The target was an HTH hxlR-type domain-containing protein from Actinomycetes.

Target sequence: MRVPLAGITAKVLAESLRSMEQDGAVVRTEYAENPPRVEYALTPLGRTLLGPMDAMCDWSRENLGSLLAARLEYERAER

Starting minibinder sequence: PSKAMKELGLAFIKEGQKQAKKKGGSKLAGAAIYLLSVLYLASDEFSDEQYLDRLEPFVDFLIVLLGEEPFKKIKERVEKMKKEVAAQ

Predicted complex (target, then binder):
Amino acid sequence: MRVPLAGITAKVLAESLRSMEQDGAVVRTEYAENPPRVEYALTPLGRTLLGPMDAMCDWSRENLGSLLAARLEYERAER
Amino acid sequence: PSKAMKELGLAFIKEGQKQAKKKGGSKLAGAAIYLLSVLYLASDEFSDEQYLDRLEPFVDFLIVLLGEEPFKKIKERVEKMKKEVAAQ
């Protein structure tokens, strides 16, 4: 459940984790080790976002063709 | 999911963030990347198949929003992982 914040993972997720911490979606835990270890975990609020995530996946499966068509038409009209 | 599957998820998040910044930031792309980060943090709750089933629609979604070229290698890795999962 906990994700270590080190190396490549820390760099990739830094912006998202900062936003998620501000939103109360994750909790940051620092362990006094040598070197120090940081972990993140979803809060109960953060875990509710798995619902919207699944809905987004379903929406994408059903509607991506329409989205692509609209964007291609916009890009053609824009230029 | 396997270490390889988690690395695929991270690679996609990294490229998505990079491209979203270049394109001036789509709010929809930003929301998708936020949700992908949630998926990554919860990844240990999913098998490879369950994780890939969620990751693939997001890969396809962001390709539509941000363009296909930056994601070609990631898409190839997704297809390879699909074959490996199906072989299990």

All structures and binding effects described here were predicted by a computational model of the interface, not measured.

## Variant 1: V64A

V64A, in the binder's third helix, left predicted affinity essentially unchanged. Valine had rested against target L64, L67 and L68. Alanine lost L67 but kept the other leucines and the backbone hydrogen bond to target R71, which suggested that valine's extra bulk added little. The starting design remained the baseline.

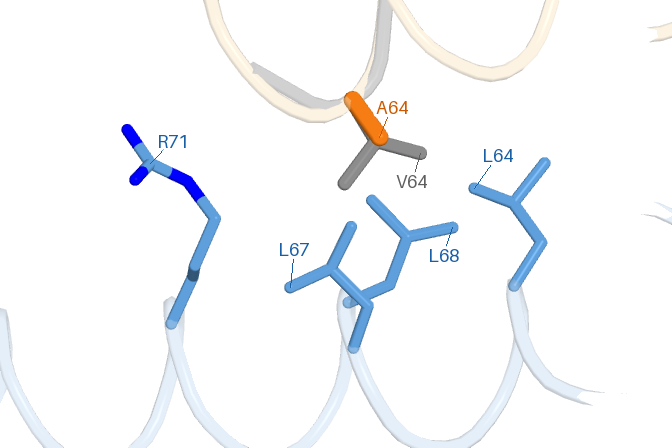
V64A, with the old side chain in gray, the new one in orange, and target L64, L67, L68 and R71 in blue. Only one of the repeated predictions is pictured each time, with dashes for its possible hydrogen bonds; the text counts only contacts that most of the models share.

## Variant 2: K21N

The calculation was indifferent to K21N in the first helix. Lysine's salt bridge with target E15 became a hydrogen bond, and binder Q17 traded its hydrogen bond to target S16 for one to E15. Neutral polar partners apparently served this glutamate about as well as a charge did. K21 was retained.

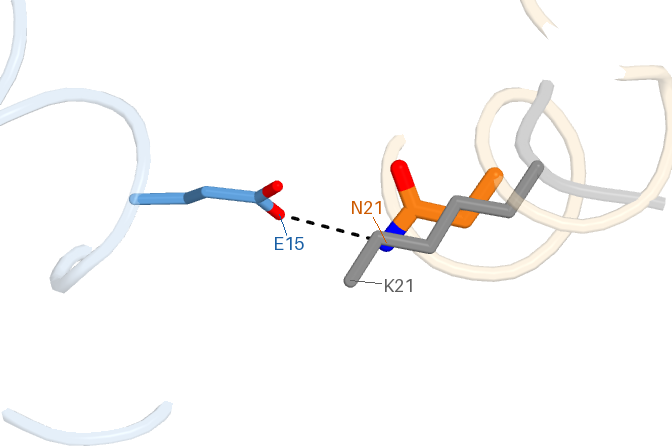
K21N beside target E15.

## Variant 3: K14A and A31V

Together, K14A in the first helix and A31V in the second scored above the baseline. Alanine still packed against target V12, as lysine had, while valine just reached target M56 from a position that had made no consistent contact. These small changes did not clearly explain the gain, and neither mutation was tested alone. Both were carried forward.

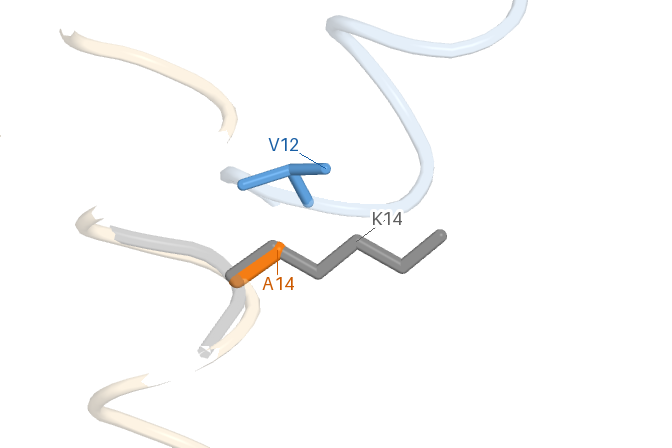
K14A next to target V12.

## Variant 4: V38M

V38M, in the second helix, was computed to be neutral. Methionine kept valine's contacts with target L42, L49 and L50 and extended to M53, but binder A42 lost touch with target L50. The longer side chain may simply have redistributed the packing on this hydrophobic patch. The baseline kept valine.

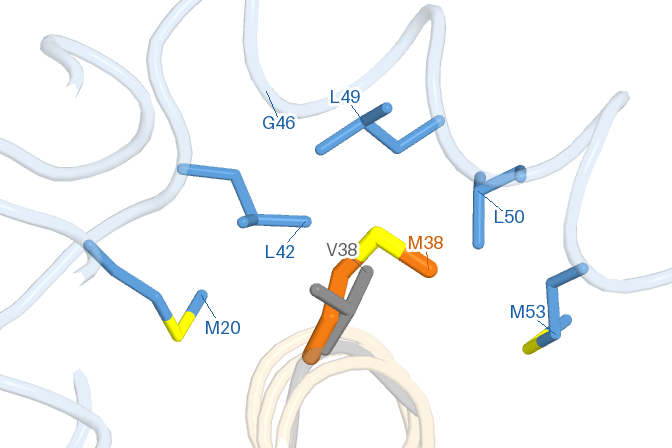
V38M among target M20, L42, L49, L50 and M53.

## Variant 5: L10P and Y34H

With L10P and Y34H, predicted affinity decreased. In the first helix, leucine had covered target I8, T9, V12 and L13, whereas proline reached only T9. In the second, histidine stayed against target M20 and hydrogen-bonded to S16 and S19, but gave up tyrosine's bond to D23. Binder L41 also exchanged target M20 for target Y40.

Lost packing, proline's tendency to disrupt a helix, or the missing hydrogen bond could each have been responsible. Neither mutation was kept.

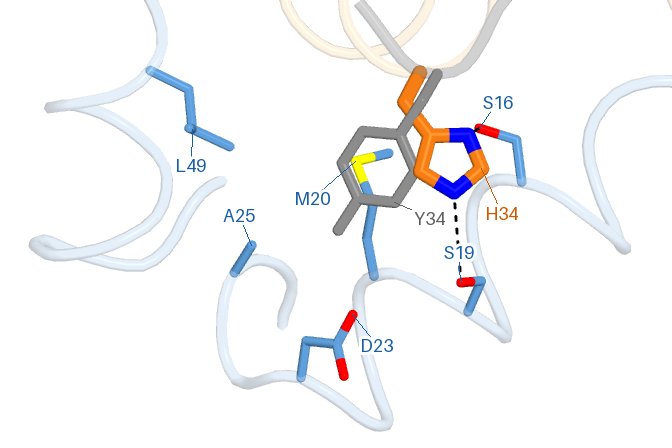
Y34H with target S16, S19, M20 and D23.

## Variant 6: L65V

L65V, in the third helix, scored level with the baseline and was set aside. The shorter side chain no longer lay against target R71, although the backbone hydrogen bond to that arginine survived, and binder A32 picked up target M56. Leucine's packing here seemed to be worth little, or to be easily offset.

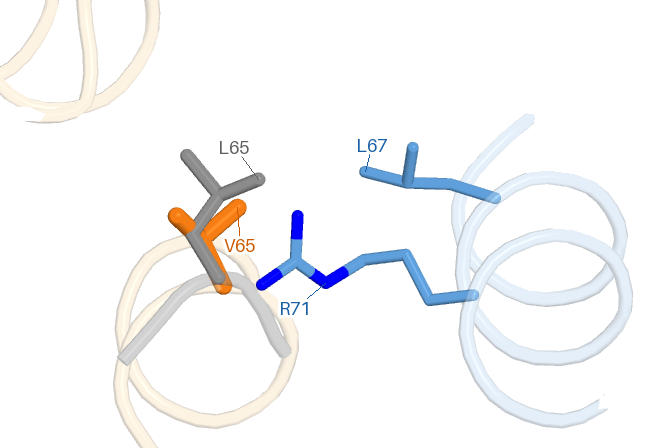
L65V near target L67 and R71.

## Variant 7: Y40F

The binder's Y40F mutation made no appreciable difference to predicted affinity. Either ring packed from the second helix against target T9 and L13, so the hydroxyl looked dispensable. Tyrosine stayed in the baseline.

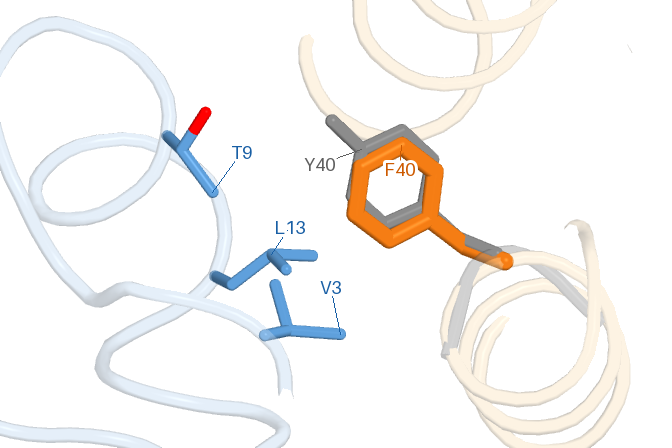
Binder Y40F with target V3, T9 and L13.

## Variant 8: D44N

D44N, late in the second helix, was neither favored nor disfavored by the calculation. Aspartate had only grazed target M1, and asparagine settled more fully against it. A neutral amide may sit more easily beside methionine, but this loop contact brought no evident benefit, and the mutation was not adopted.

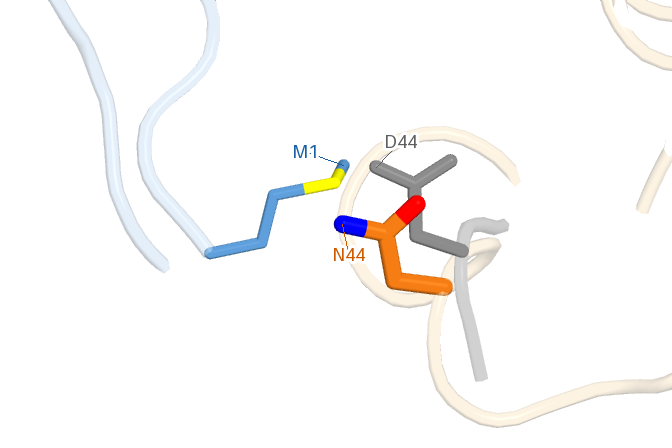
D44N alongside target M1.

## Variant 9: S37Y

S37Y, in the middle of the second helix, increased predicted affinity. Serine had offered only a hydrogen bond to target S16, while tyrosine spread across target L13, S16, L17 and M20. Nearby, binder Y34 gained packing against target D23 and L49, and binder L35 against target P52.

The first helix gave up some contact, with binder L10 and I13 leaving target V12, and I13 also leaving target L13. Covering this largely hydrophobic helical face with a bulky side chain probably outweighed those losses. Y37 joined the baseline.

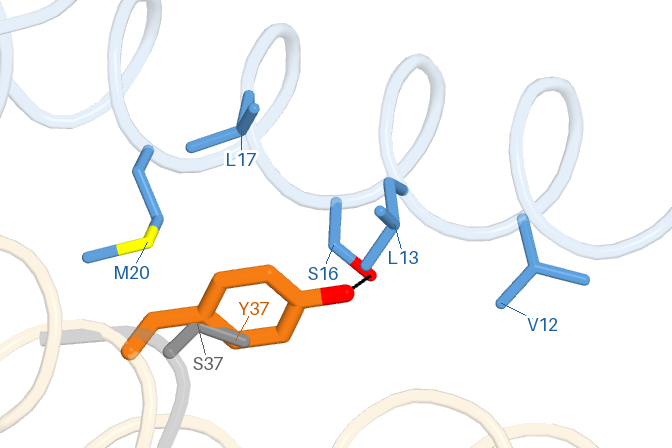
S37Y facing target V12, L13, S16, L17 and M20.

## Variant 10: L41I and F61R

The combination of L41I and F61R was computed to be unfavorable. In the second helix, isoleucine kept target L42 but exchanged target Y40 for V26 and A41. In the third, arginine retained target M56 and W59 and hydrogen-bonded to S60, while losing phenylalanine's contacts with L64 and L67. Binder L35, A42 and P57 also lost contacts.

A charge in hydrophobic surroundings and a beta-branched side chain in a helix were both plausible costs, but the pairing could not separate them. Both mutations were dropped.

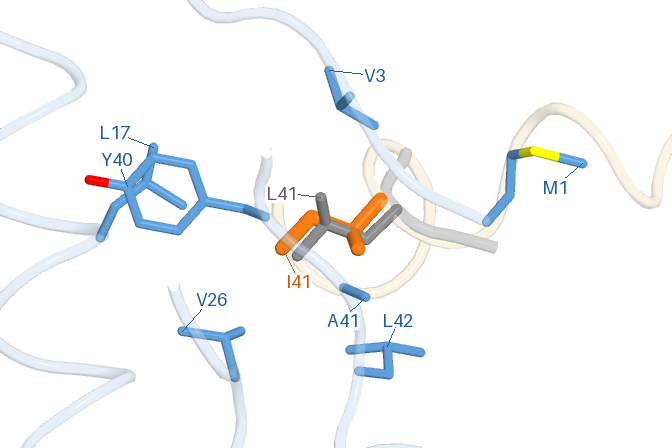
L41I amid target V3, L17, V26, Y40, A41 and L42.

## Variant 11: L41W

L41W on its own scored far below the baseline and was rejected. Tryptophan kept leucine's contacts with target Y40 and L42 and added M1, L17 and V26, while binder Y37 lost its contact with target L17. The indole was probably too large for the space beside the target's strands, touching more residues at the expense of fit.

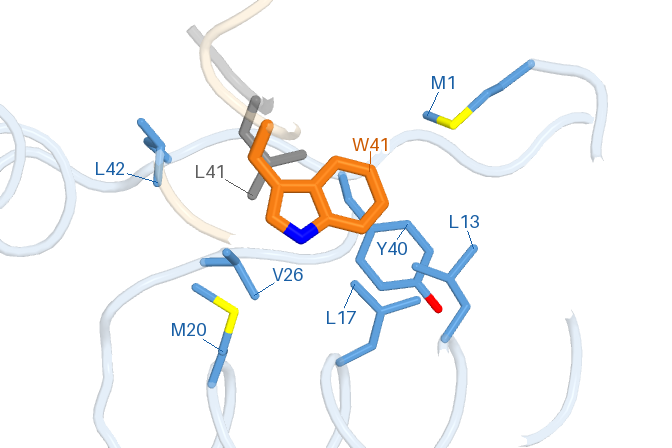
L41W with target M1, L17, V26, Y40 and L42.

## Variant 12: F61M

F61M was favored by the calculation and became part of the baseline. Methionine stayed on target M56 and W59, added S60, and released L64 and L67. Other binder residues took up those leucines: D60 met target L64, and L28 met target L67 as well as W59. Farther away, binder Y34 lost target L49. A flexible hydrophobic chain in place of a rigid ring may have let the second and third helices fit more closely around this part of the target.

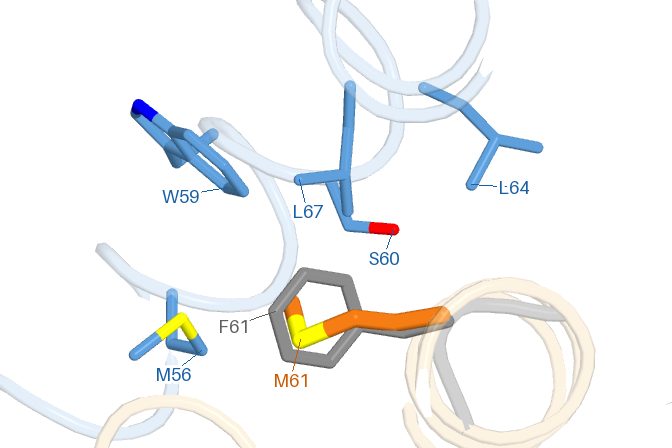
F61M near target M56, W59, S60, L64 and L67.

## Variant 13: Y37L and P57Y

Pairing Y37L with P57Y left predicted affinity about where it was, and neither was kept. Leucine held target L17 and M20 but lost L13 and S16. In the third helix, the new tyrosine packed against target C57 and R61 as proline had, without the backbone hydrogen bond to S60. Binder D53 lost its polar links to target R61, while binder F46 gained target L50. Unless the mutations offset each other, an aliphatic side chain seemed sufficient at position 37.

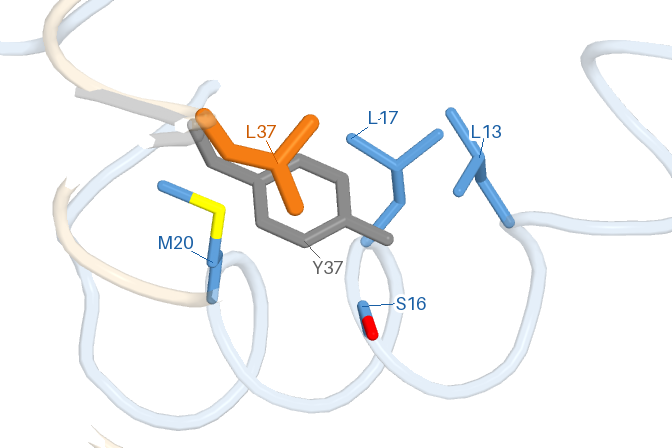
Y37L opposite target L13, S16, L17 and M20.

## Variant 14: L28M

L28M, early in the second helix, scored on a par with the baseline. Both side chains lay against target W59 and L67, consistent with a site that accepted either medium-sized hydrophobic residue. Leucine was retained.

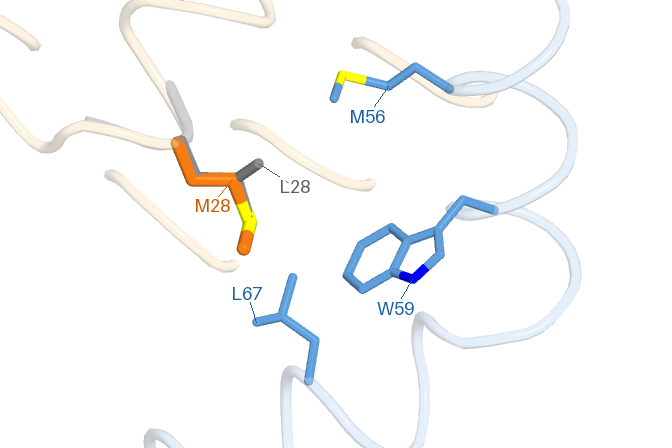
L28M beside target M56, W59 and L67.

## Variant 15: P57A

For P57A, the computed effect was negligible. Alanine kept target C57 and the backbone hydrogen bond to S60 but no longer touched R61, which also lost its salt bridge with binder D53. New packing by binder L10, L41 and D44 may have compensated, or the arginine may have contributed little. The baseline kept proline.

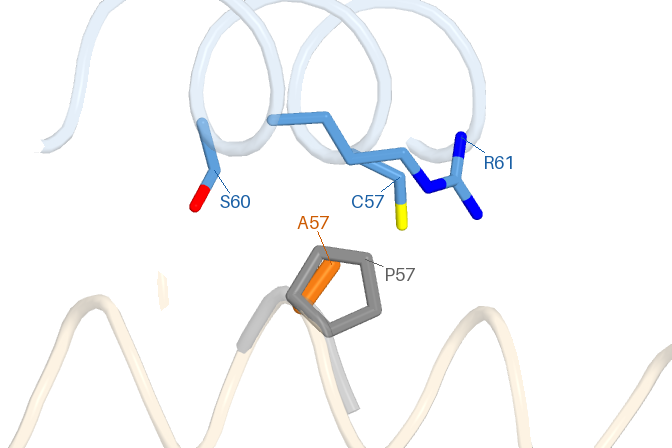
P57A with target C57, S60 and R61.

## Variant 16: Y37I and V38I

Y37I and V38I together were computed to be neutral and were not adopted. I37 touched target L13 and M20, giving up S16 and L17, while I38 added target M20 to the leucines that valine had covered. Minor contacts came and went elsewhere. Again, hydrophobic bulk at position 37 appeared to matter more than tyrosine's hydrogen bond to target S16, although the second mutation could have masked a loss.

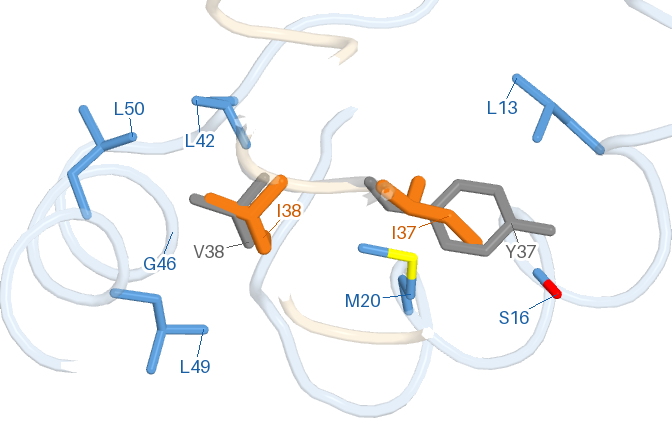
Y37I and V38I with target L13, S16, M20, L42, L49 and L50.

## The final design and the target's preferences

The best design was variant 12, which carried K14A, A31V, S37Y and F61M and scored far above the start, with a confidently predicted interface.

Final sequence: PSKAMKELGLAFIAEGQKQAKKKGGSKLAGVAIYLLYVLYLASDEFSDEQYLDRLEPFVDMLIVLLGEEPFKKIKERVEKMKKEVAAQ

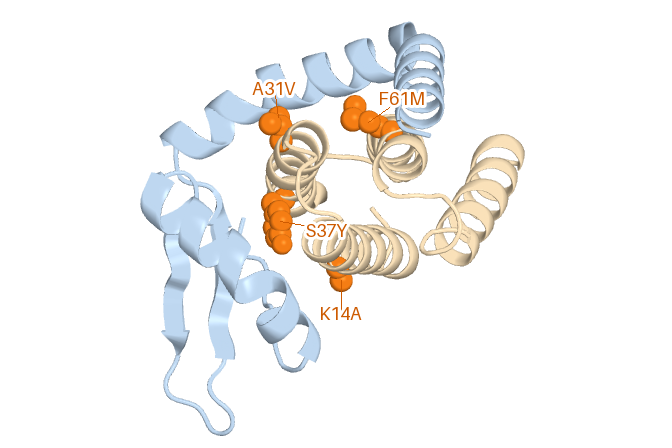
The final complex, with the target in pale blue, the binder in pale orange and the side chains that differ from the start as orange spheres.

The predictions favored a mostly hydrophobic face built from the binder's second and third helices. The clearest preferences were for a bulky side chain at position 37, against target L13, L17 and M20, and for methionine over phenylalanine at 61, against target M56 and W59. Tyrosine served at 37, with leucine and isoleucine comparable in double mutants. Binder A14 and V31 were favored as a pair.

Medium-sized hydrophobic residues suited binder positions 28, 38 and 41. Binder L35, L39 and F58 packed around target M53, and binder E45 and R54 formed salt bridges with target R47 and D54, though none of these was varied. Binder positions 21, 40, 44, 57, 64 and 65 tolerated the substitutions tried without benefiting.

The calculation argued most strongly against tryptophan at 41, where leucine remained the choice. It also disfavored L10P with Y34H and L41I with F61R, making proline in the first helix and a charge at 61 suspect, although neither was tested alone.